# Fitting a minibinder to a Eubacteriales acyltransferase

The surface covered on this Eubacteriales acyltransferase was a helical strip of hydrophobic side chains, edged by lysines and flanked by loops rich in positive charge. Against it sat a helical minibinder of 63 residues.

Target sequence: MKNTSKFNKAIWLIKTQLFLKPRFSKIDKRSIVFFPMQIDNPQAISIGKKIFISNNAWLAGGKDSNGKDTLIIDDYTRIGHFFHCIALHDVYIGKSVLIADKVFISDASHIYKDIDLPIFAQGMENLRSVSIGDGSWIGENVCILGANIGKHSVIGANSVVLQDIPDYCVAVGSPARVVRKYDFETKKWVTVE

Starting binder: SEIKTNVEFILYLMLTGQFDEYYDKVDEPPDHKESDKYFDKSFKEFLEFKKNGGTILQLLLAQ

Here is the predicted structure of the unmutated complex.
């Protein structure tokens, strides 16, 4: 007797291939992207093996990418609801990353410096590229703006990441600061000041 | 087309009772090497099934 959960998973695998894969640069046949969702410029978005992205995501790839994928989500990553990613030039999400609900990632920002125009009329500028290292955990409602997160690092819920976070660290706050690191000598997670 | 092949493979896994092994075994962390190997083997078997004249309709009728 088939499990109802398996039947639903197979249906969503098929829906993803039929309705989303033709629009994206790549979606591996092992991955599910739940809809409803919003997608801007999906031809610049690559989704690897065995990825699950929960519904209500908003993914924006770069326009004039010249065939470059500006958003790459690598194998085995799990992404919660309401994921919002602006990848105008270079966002890389590594393997086996856990992204909780309501996470915002951007490699771009609105230009605001001309006081003679409303901000929405000034366009966008690039921030630094964003990368998230393999095995990391991004907490709920985290914002990551033009910063890199190392491998096996944890970003606490509601944090705003504006500076790079090293490998094997726990960071929290707005702006996020490292509060724990793994000490390879003692094999313990230790509090930092 | 690649999309058609992918949809047929998903159906093949369901209709041959392999879906649990595909997802249960391929979800074991931290090393995905065995799960990828199982997937590649199953996909090759599926392509051979098609090459030998197998169809999804035949599998449906055999249920």

All structures and outcomes were computed, with each swap's effect inferred from a model's assessment of the interface rather than measured. Each round began from the best design so far, the reference. Residues belong to the binder unless marked as the target's.

## Round 1

Val7→Ile, Leu11→Met, Phe19→Tyr and Asp20→Asn together scored below the reference and were dropped. Tyr19 hydrogen-bonded to the target backbone but gave up target Lys9 and Leu13. Asn20 lost the salt bridge to target Lys6, and Met11 only grazed target Ile14. Any of these losses could have mattered.

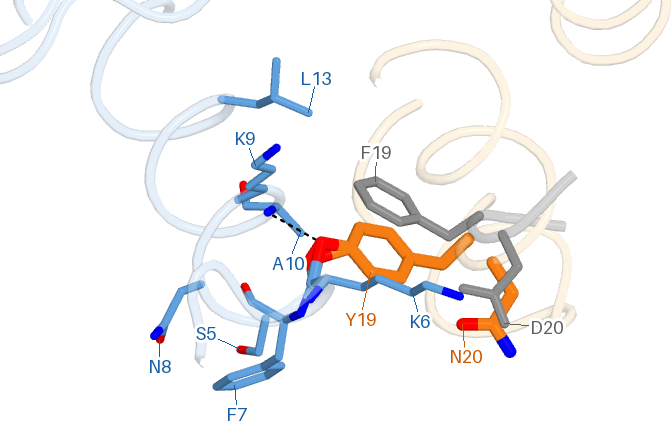
Phe19→Tyr and Asp20→Asn near target Lys6, Ala10 and Leu13, with old side chains gray, new ones orange and target residues blue. Each close-up shows one of several predicted models, with close polar atoms joined by dashes; the description keeps to bonds found in a majority of the models.

## Round 2

Lys4→Val with His32→Glu was predicted to be beneficial and became the reference. Position 4 made no lasting contact either way. In the third helix, Glu32 still lay against target Tyr76 and added a salt bridge to target Lys49, perhaps outweighing repulsion from nearby target Asp75. Neither swap was tested alone.

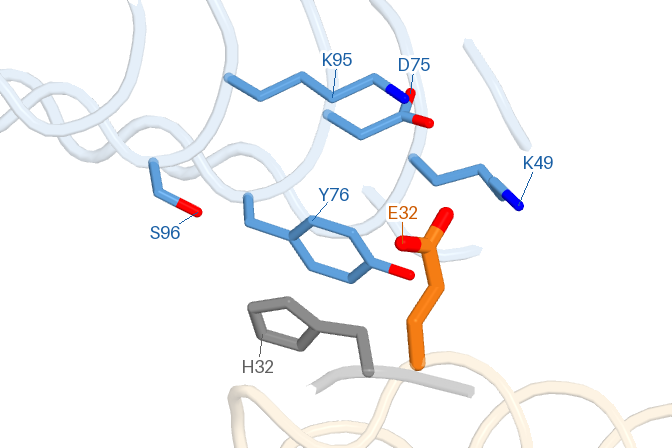
His32→Glu beside target Lys49, Asp75 and Tyr76.

## Round 3

Glu2→Pro and Val7→Ala were predicted to be strongly damaging, so the reference stood. Pro2 surrendered the salt bridge to target Lys21, while Ala7 reached target Leu18 but no longer target Ile14. The first helix thus lost both a charge pair and hydrophobic cover.

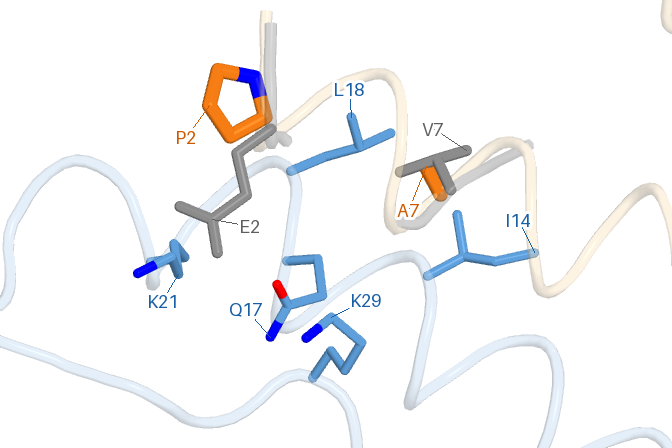
Val7→Ala and Glu2→Pro opposite target Ile14, Leu18 and Lys21.

## Round 4

With Met14→Gln and Tyr23→Trp, the design was less likely to bind, by the model, and was set aside. Trp23 extended its contacts from target Lys9 to target Lys6, Leu13 and Ile32, but Gln14 let go of target Ala10. A polar amide may have suited that hydrophobic spot poorly.

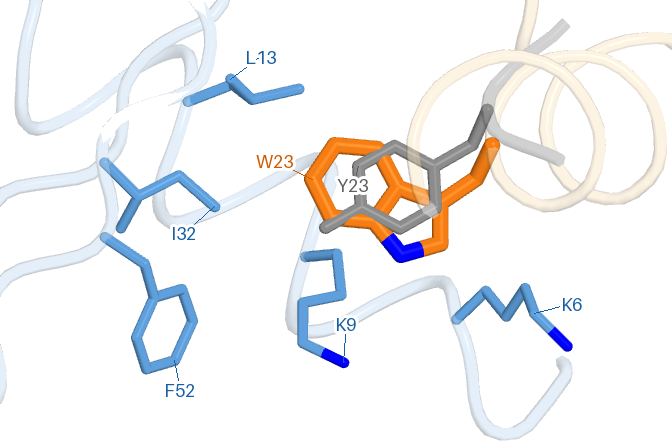
Tyr23→Trp among target Lys6, Lys9, Leu13 and Ile32.

## Round 5

Asn6→Gln plus Phe39→Gln scored far below the reference and was discarded. The longer amide at position 6 lost the hydrogen bond to target Gln17, and Gln39 abandoned target Lys29 and Arg30, where the ring had rested. The binder also shifted position, making the cause hard to assign.

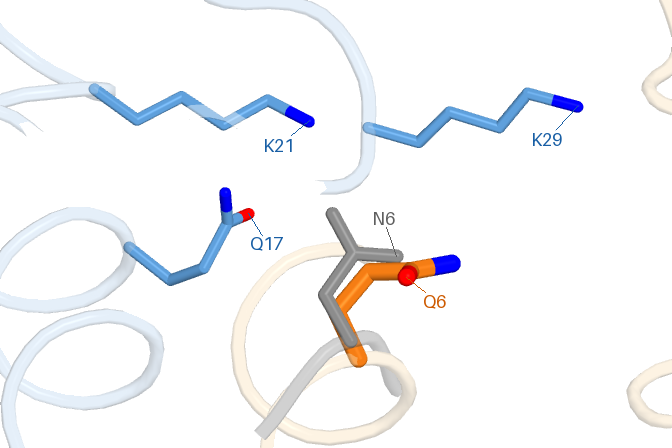
Asn6→Gln near target Gln17, Lys21 and Lys29.

## Round 6

Val7→Ala and Phe19→Tyr, now paired, were predicted to be highly deleterious and were not kept. Ala7 again lost target Ile14, and Tyr19 again traded target Lys9 and Leu13 for backbone hydrogen bonds. Those bonds apparently could not replace the lost packing.

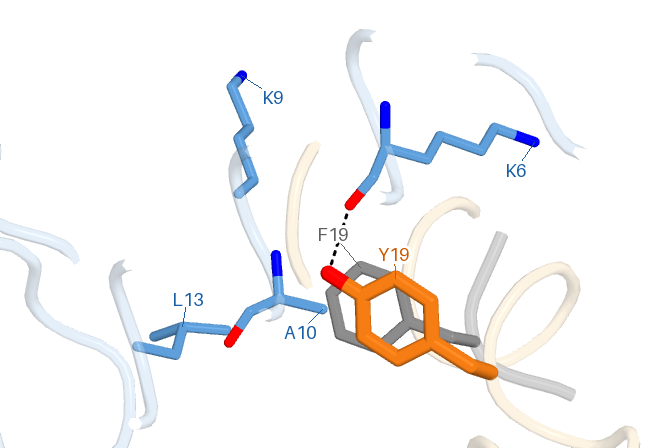
Phe19→Tyr beside target Lys6, Lys9, Ala10 and Leu13.

## Round 7

Phe19→His, Glu32→Asp, Ser35→Ile and Asp36→Phe scored far below the reference, which stayed. The model could not place this variant reliably, so its contacts were unknown. Chemically, though, Phe36 could not reproduce the salt bridges to target Arg30 and Lys49, nor Ile35 the serine's hydrogen bond to target Lys50.

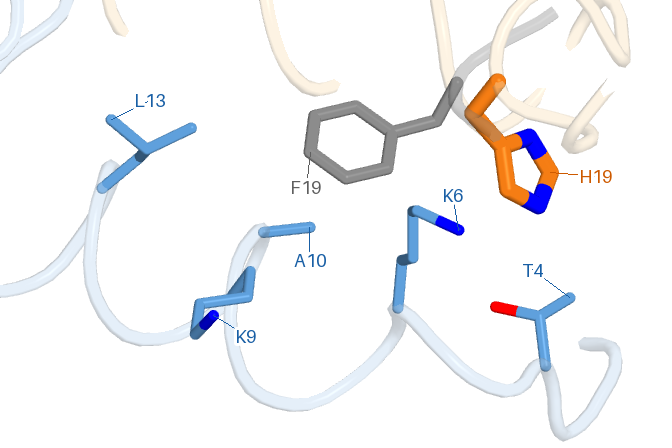
Phe19→His, overlaid on the reference's pose, near target Lys6, Ala10 and Leu13.

## Round 8

Ile10→Val and Asp27→Tyr were predicted to be advantageous and were carried forward. Val10 retained target Ala10, Leu13 and Ile14. Asp27 had only brushed the surface, whereas Tyr27 rested against target Arg30 and Phe52 and hydrogen-bonded to that arginine's backbone. This added foothold was a plausible explanation, although the swaps came together.

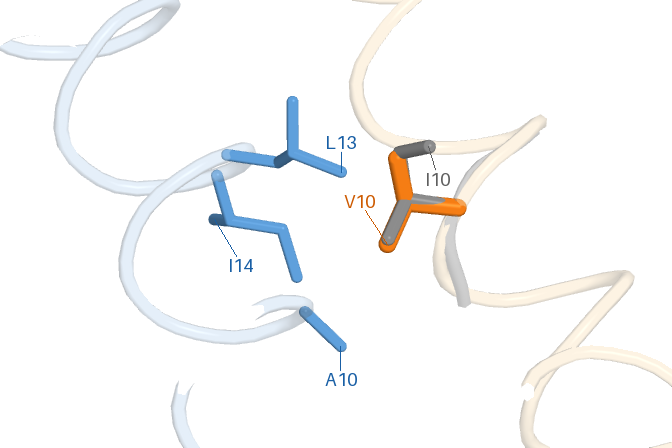
Ile10→Val facing target Ala10, Leu13 and Ile14.

## Round 9

Glu2→Tyr, Leu15→Pro, Tyr23→Trp and Asp36→Asn made binding much less likely, by the model, and were dropped. Salt bridges vanished from position 2 to target Lys21 and from position 36 to target Arg30 and Lys49. Proline may also have strained the first helix. Trp23 reached target Ile32 and Phe52 without rescuing the set.

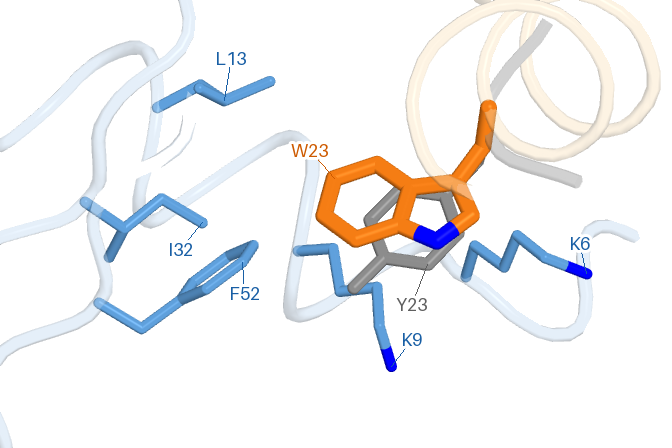
Tyr23→Trp near target Lys6, Lys9, Ile32 and Phe52.

## Round 10

Phe19→Tyr with Phe39→Tyr scored below the reference and was left behind. Tyr39 preserved the contacts with target Lys29 and Arg30, but Tyr19 once more lost target Lys9 and Leu13, suggesting that the hydroxyl repositioned the ring. Elsewhere, Glu2 lost its salt bridge to target Lys21.

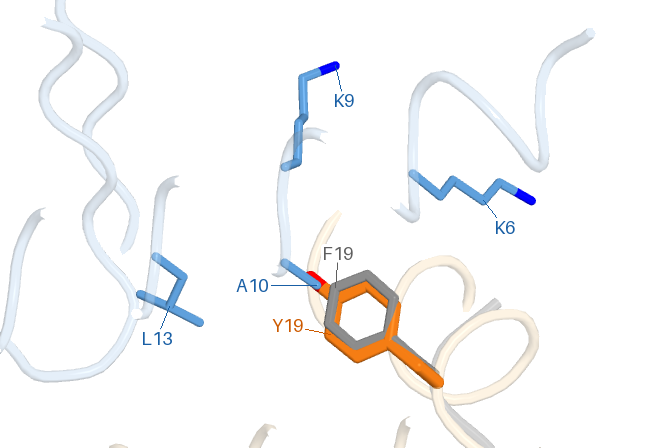
Phe19→Tyr with target Lys6, Lys9, Ala10 and Leu13.

## Round 11

Val10→Ile, Met14→Leu, Pro29→Asn and Ala62→Ser scored above the reference and replaced it. The restored Ile10 kept the same partners, Leu14 held target Phe7 and Ala10 while releasing target Met1, and positions 29 and 62 stayed off the interface. Elsewhere, Tyr23 gained a hydrogen bond to target Lys9, and Asp36 a salt bridge to target Lys50. The swapped residues' own contacts did not explain the gain.

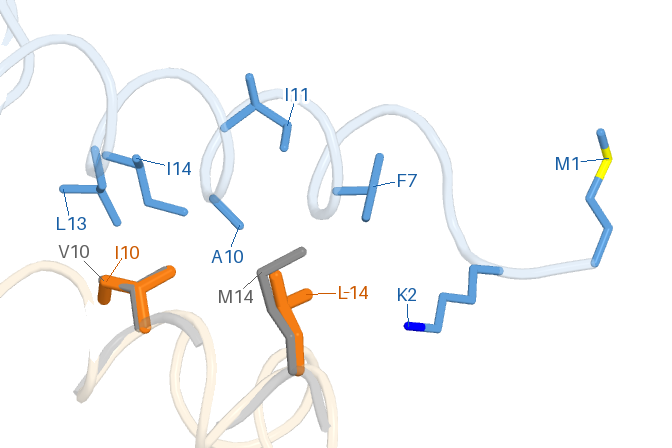
Met14→Leu and Val10→Ile along target Phe7, Ala10, Leu13 and Ile14.

## Round 12

Leu11→Phe and Val26→Pro were predicted to be severely damaging and were discarded. Phe11 met target Ile14, as leucine had. Pro26 lost the backbone hydrogen bond to target Lys50, perhaps because proline constrains the main chain, and nearby Tyr23 rearranged its contacts.

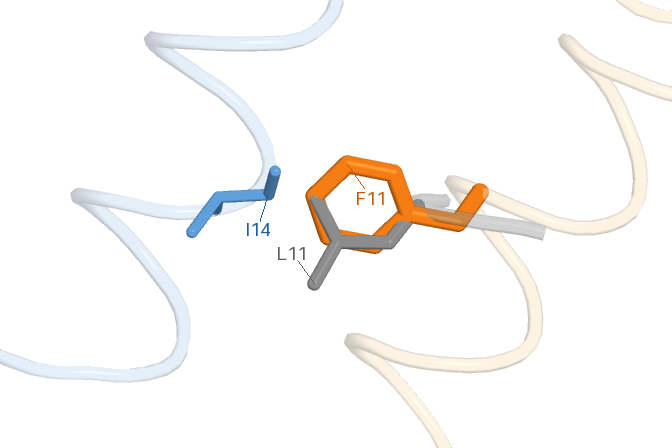
Leu11→Phe against target Ile14.

## Round 13

Tyr22→Asp and Tyr23→Gln scored far below the reference, and neither was retained. Tyr22 had merely skimmed target Arg30, but Tyr23 had lain along target Lys6 and Lys9, hydrogen-bonding to the latter, which Gln23 scarcely reached. Val26 also lost its bond to target Lys50, so the rings may have helped seat the second helix.

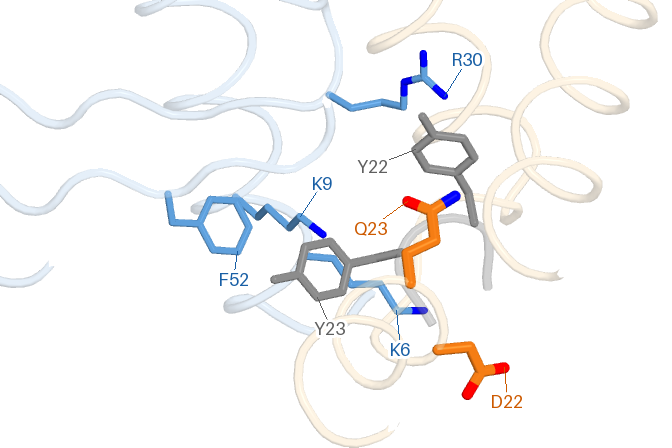
Tyr23→Gln and Tyr22→Asp near target Lys6, Lys9 and Arg30.

## Round 14

Asn6→Leu with Tyr23→Asp was predicted to be strongly deleterious, leaving the reference unchanged. Asp23 formed salt bridges with target Lys6 and Lys9. However, Leu6 could not hydrogen-bond to target Gln17, and the first helix shed contacts with target Leu18 and Lys21. Matching charges apparently did not compensate.

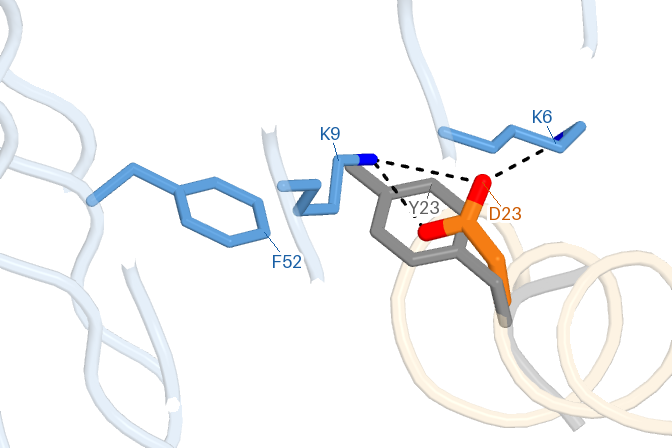
Tyr23→Asp beside target Lys6, Lys9 and Phe52.

## Round 15

After Glu2→Tyr and Asn6→Gln, the design was much less likely to bind, by the model, and was dropped. Tyr2 still touched target Lys21. Gln6 remained against target Gln17 and Lys29 but lost the hydrogen bond, suggesting that this bond depended on asparagine's shorter reach.

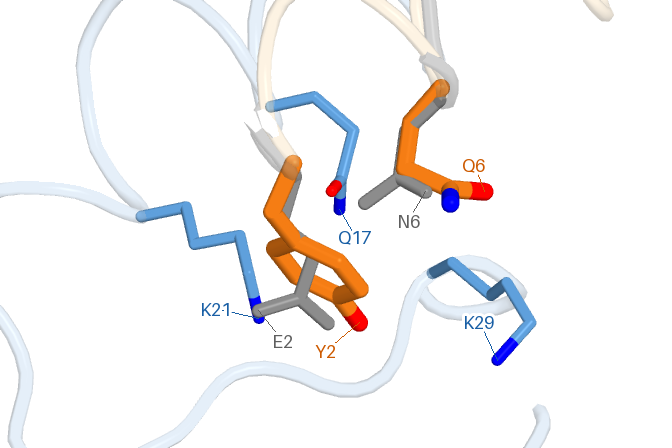
Asn6→Gln and Glu2→Tyr opposite target Gln17, Lys21 and Lys29.

## Round 16

Leu14→Tyr and Phe19→Gln scored far below the reference and were set aside. Tyr14 exchanged target Ala10 for target Lys2, while Gln19 lost target Leu13 and made only glancing contacts. Both swaps probably thinned the hydrophobic cover around target Ala10.

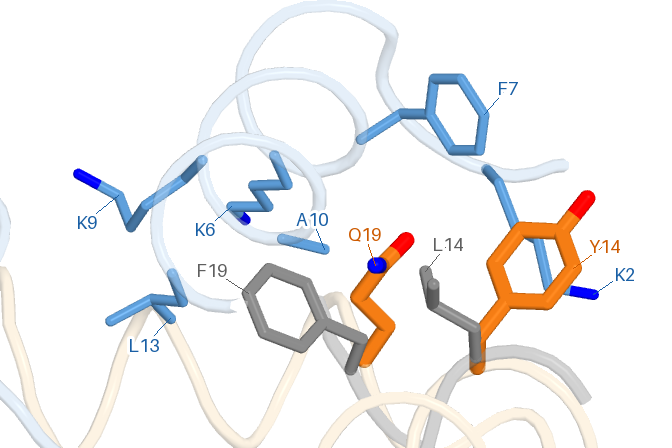
Phe19→Gln and Leu14→Tyr around target Lys2, Phe7, Ala10 and Leu13.

## Round 17

Asn6→His, Val7→Pro, Phe39→Tyr and Phe43→Met were predicted to be very damaging and were not adopted. His6 bonded to the backbone of target Lys29 in place of target Gln17. Tyr39 kept its partners, but Met43 lost target Lys29. Pro7 maintained contact yet may have distorted the first helix, since Ile3 left target Leu18 and Lys21.

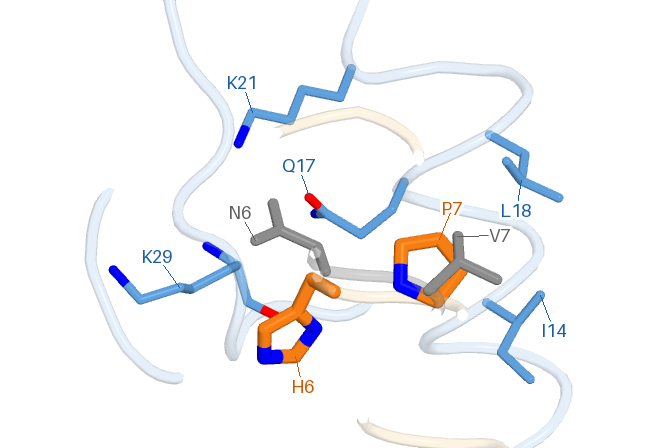
Val7→Pro and Asn6→His near target Ile14, Gln17, Leu18 and Lys29.

## What this target wants from a binder

The best design came from round 11 and scored far above the start, with a confidently predicted interface. It carried Lys4→Val, Met14→Leu, Asp27→Tyr, Pro29→Asn, His32→Glu and Ala62→Ser.

Final binder: SEIVTNVEFILYLLLTGQFDEYYDKVYENPDEKESDKYFDKSFKEFLEFKKNGGTILQLLLSQ

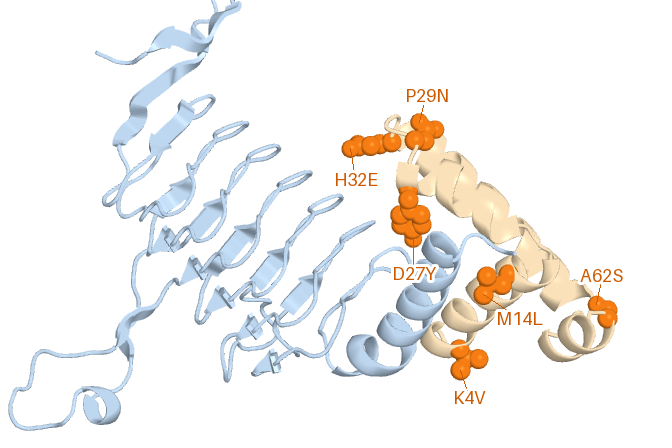
The final complex, with the target pale blue, the binder pale orange and side chains that differ from the start as orange spheres.

Because swaps always came in groups, preferences at single positions remained inferences. Along the target's hydrophobic strip, the predictions favored aliphatic side chains: Ile3, Val7, Leu11, Leu14, and isoleucine or valine at position 10. Phe19 extended that cover, and Asn6 supplied a short amide for target Gln17.

Around the target's basic rim, they favored aromatic rings at positions 23, 27, 39 and 43, where the long stems of lysine and arginine offer surfaces to lean on. They also favored acids at positions 32 and 36, with Asp36 bridging target Arg30, Lys49 and Lys50, and Glu2 beside target Lys21.

The predictions argued against replacing Asn6, Phe19, Tyr23 or Asp36, shrinking Val7, or putting proline into the interface helices. Every design with such a swap scored below its reference, even when it gained a hydrogen bond or salt bridge in exchange.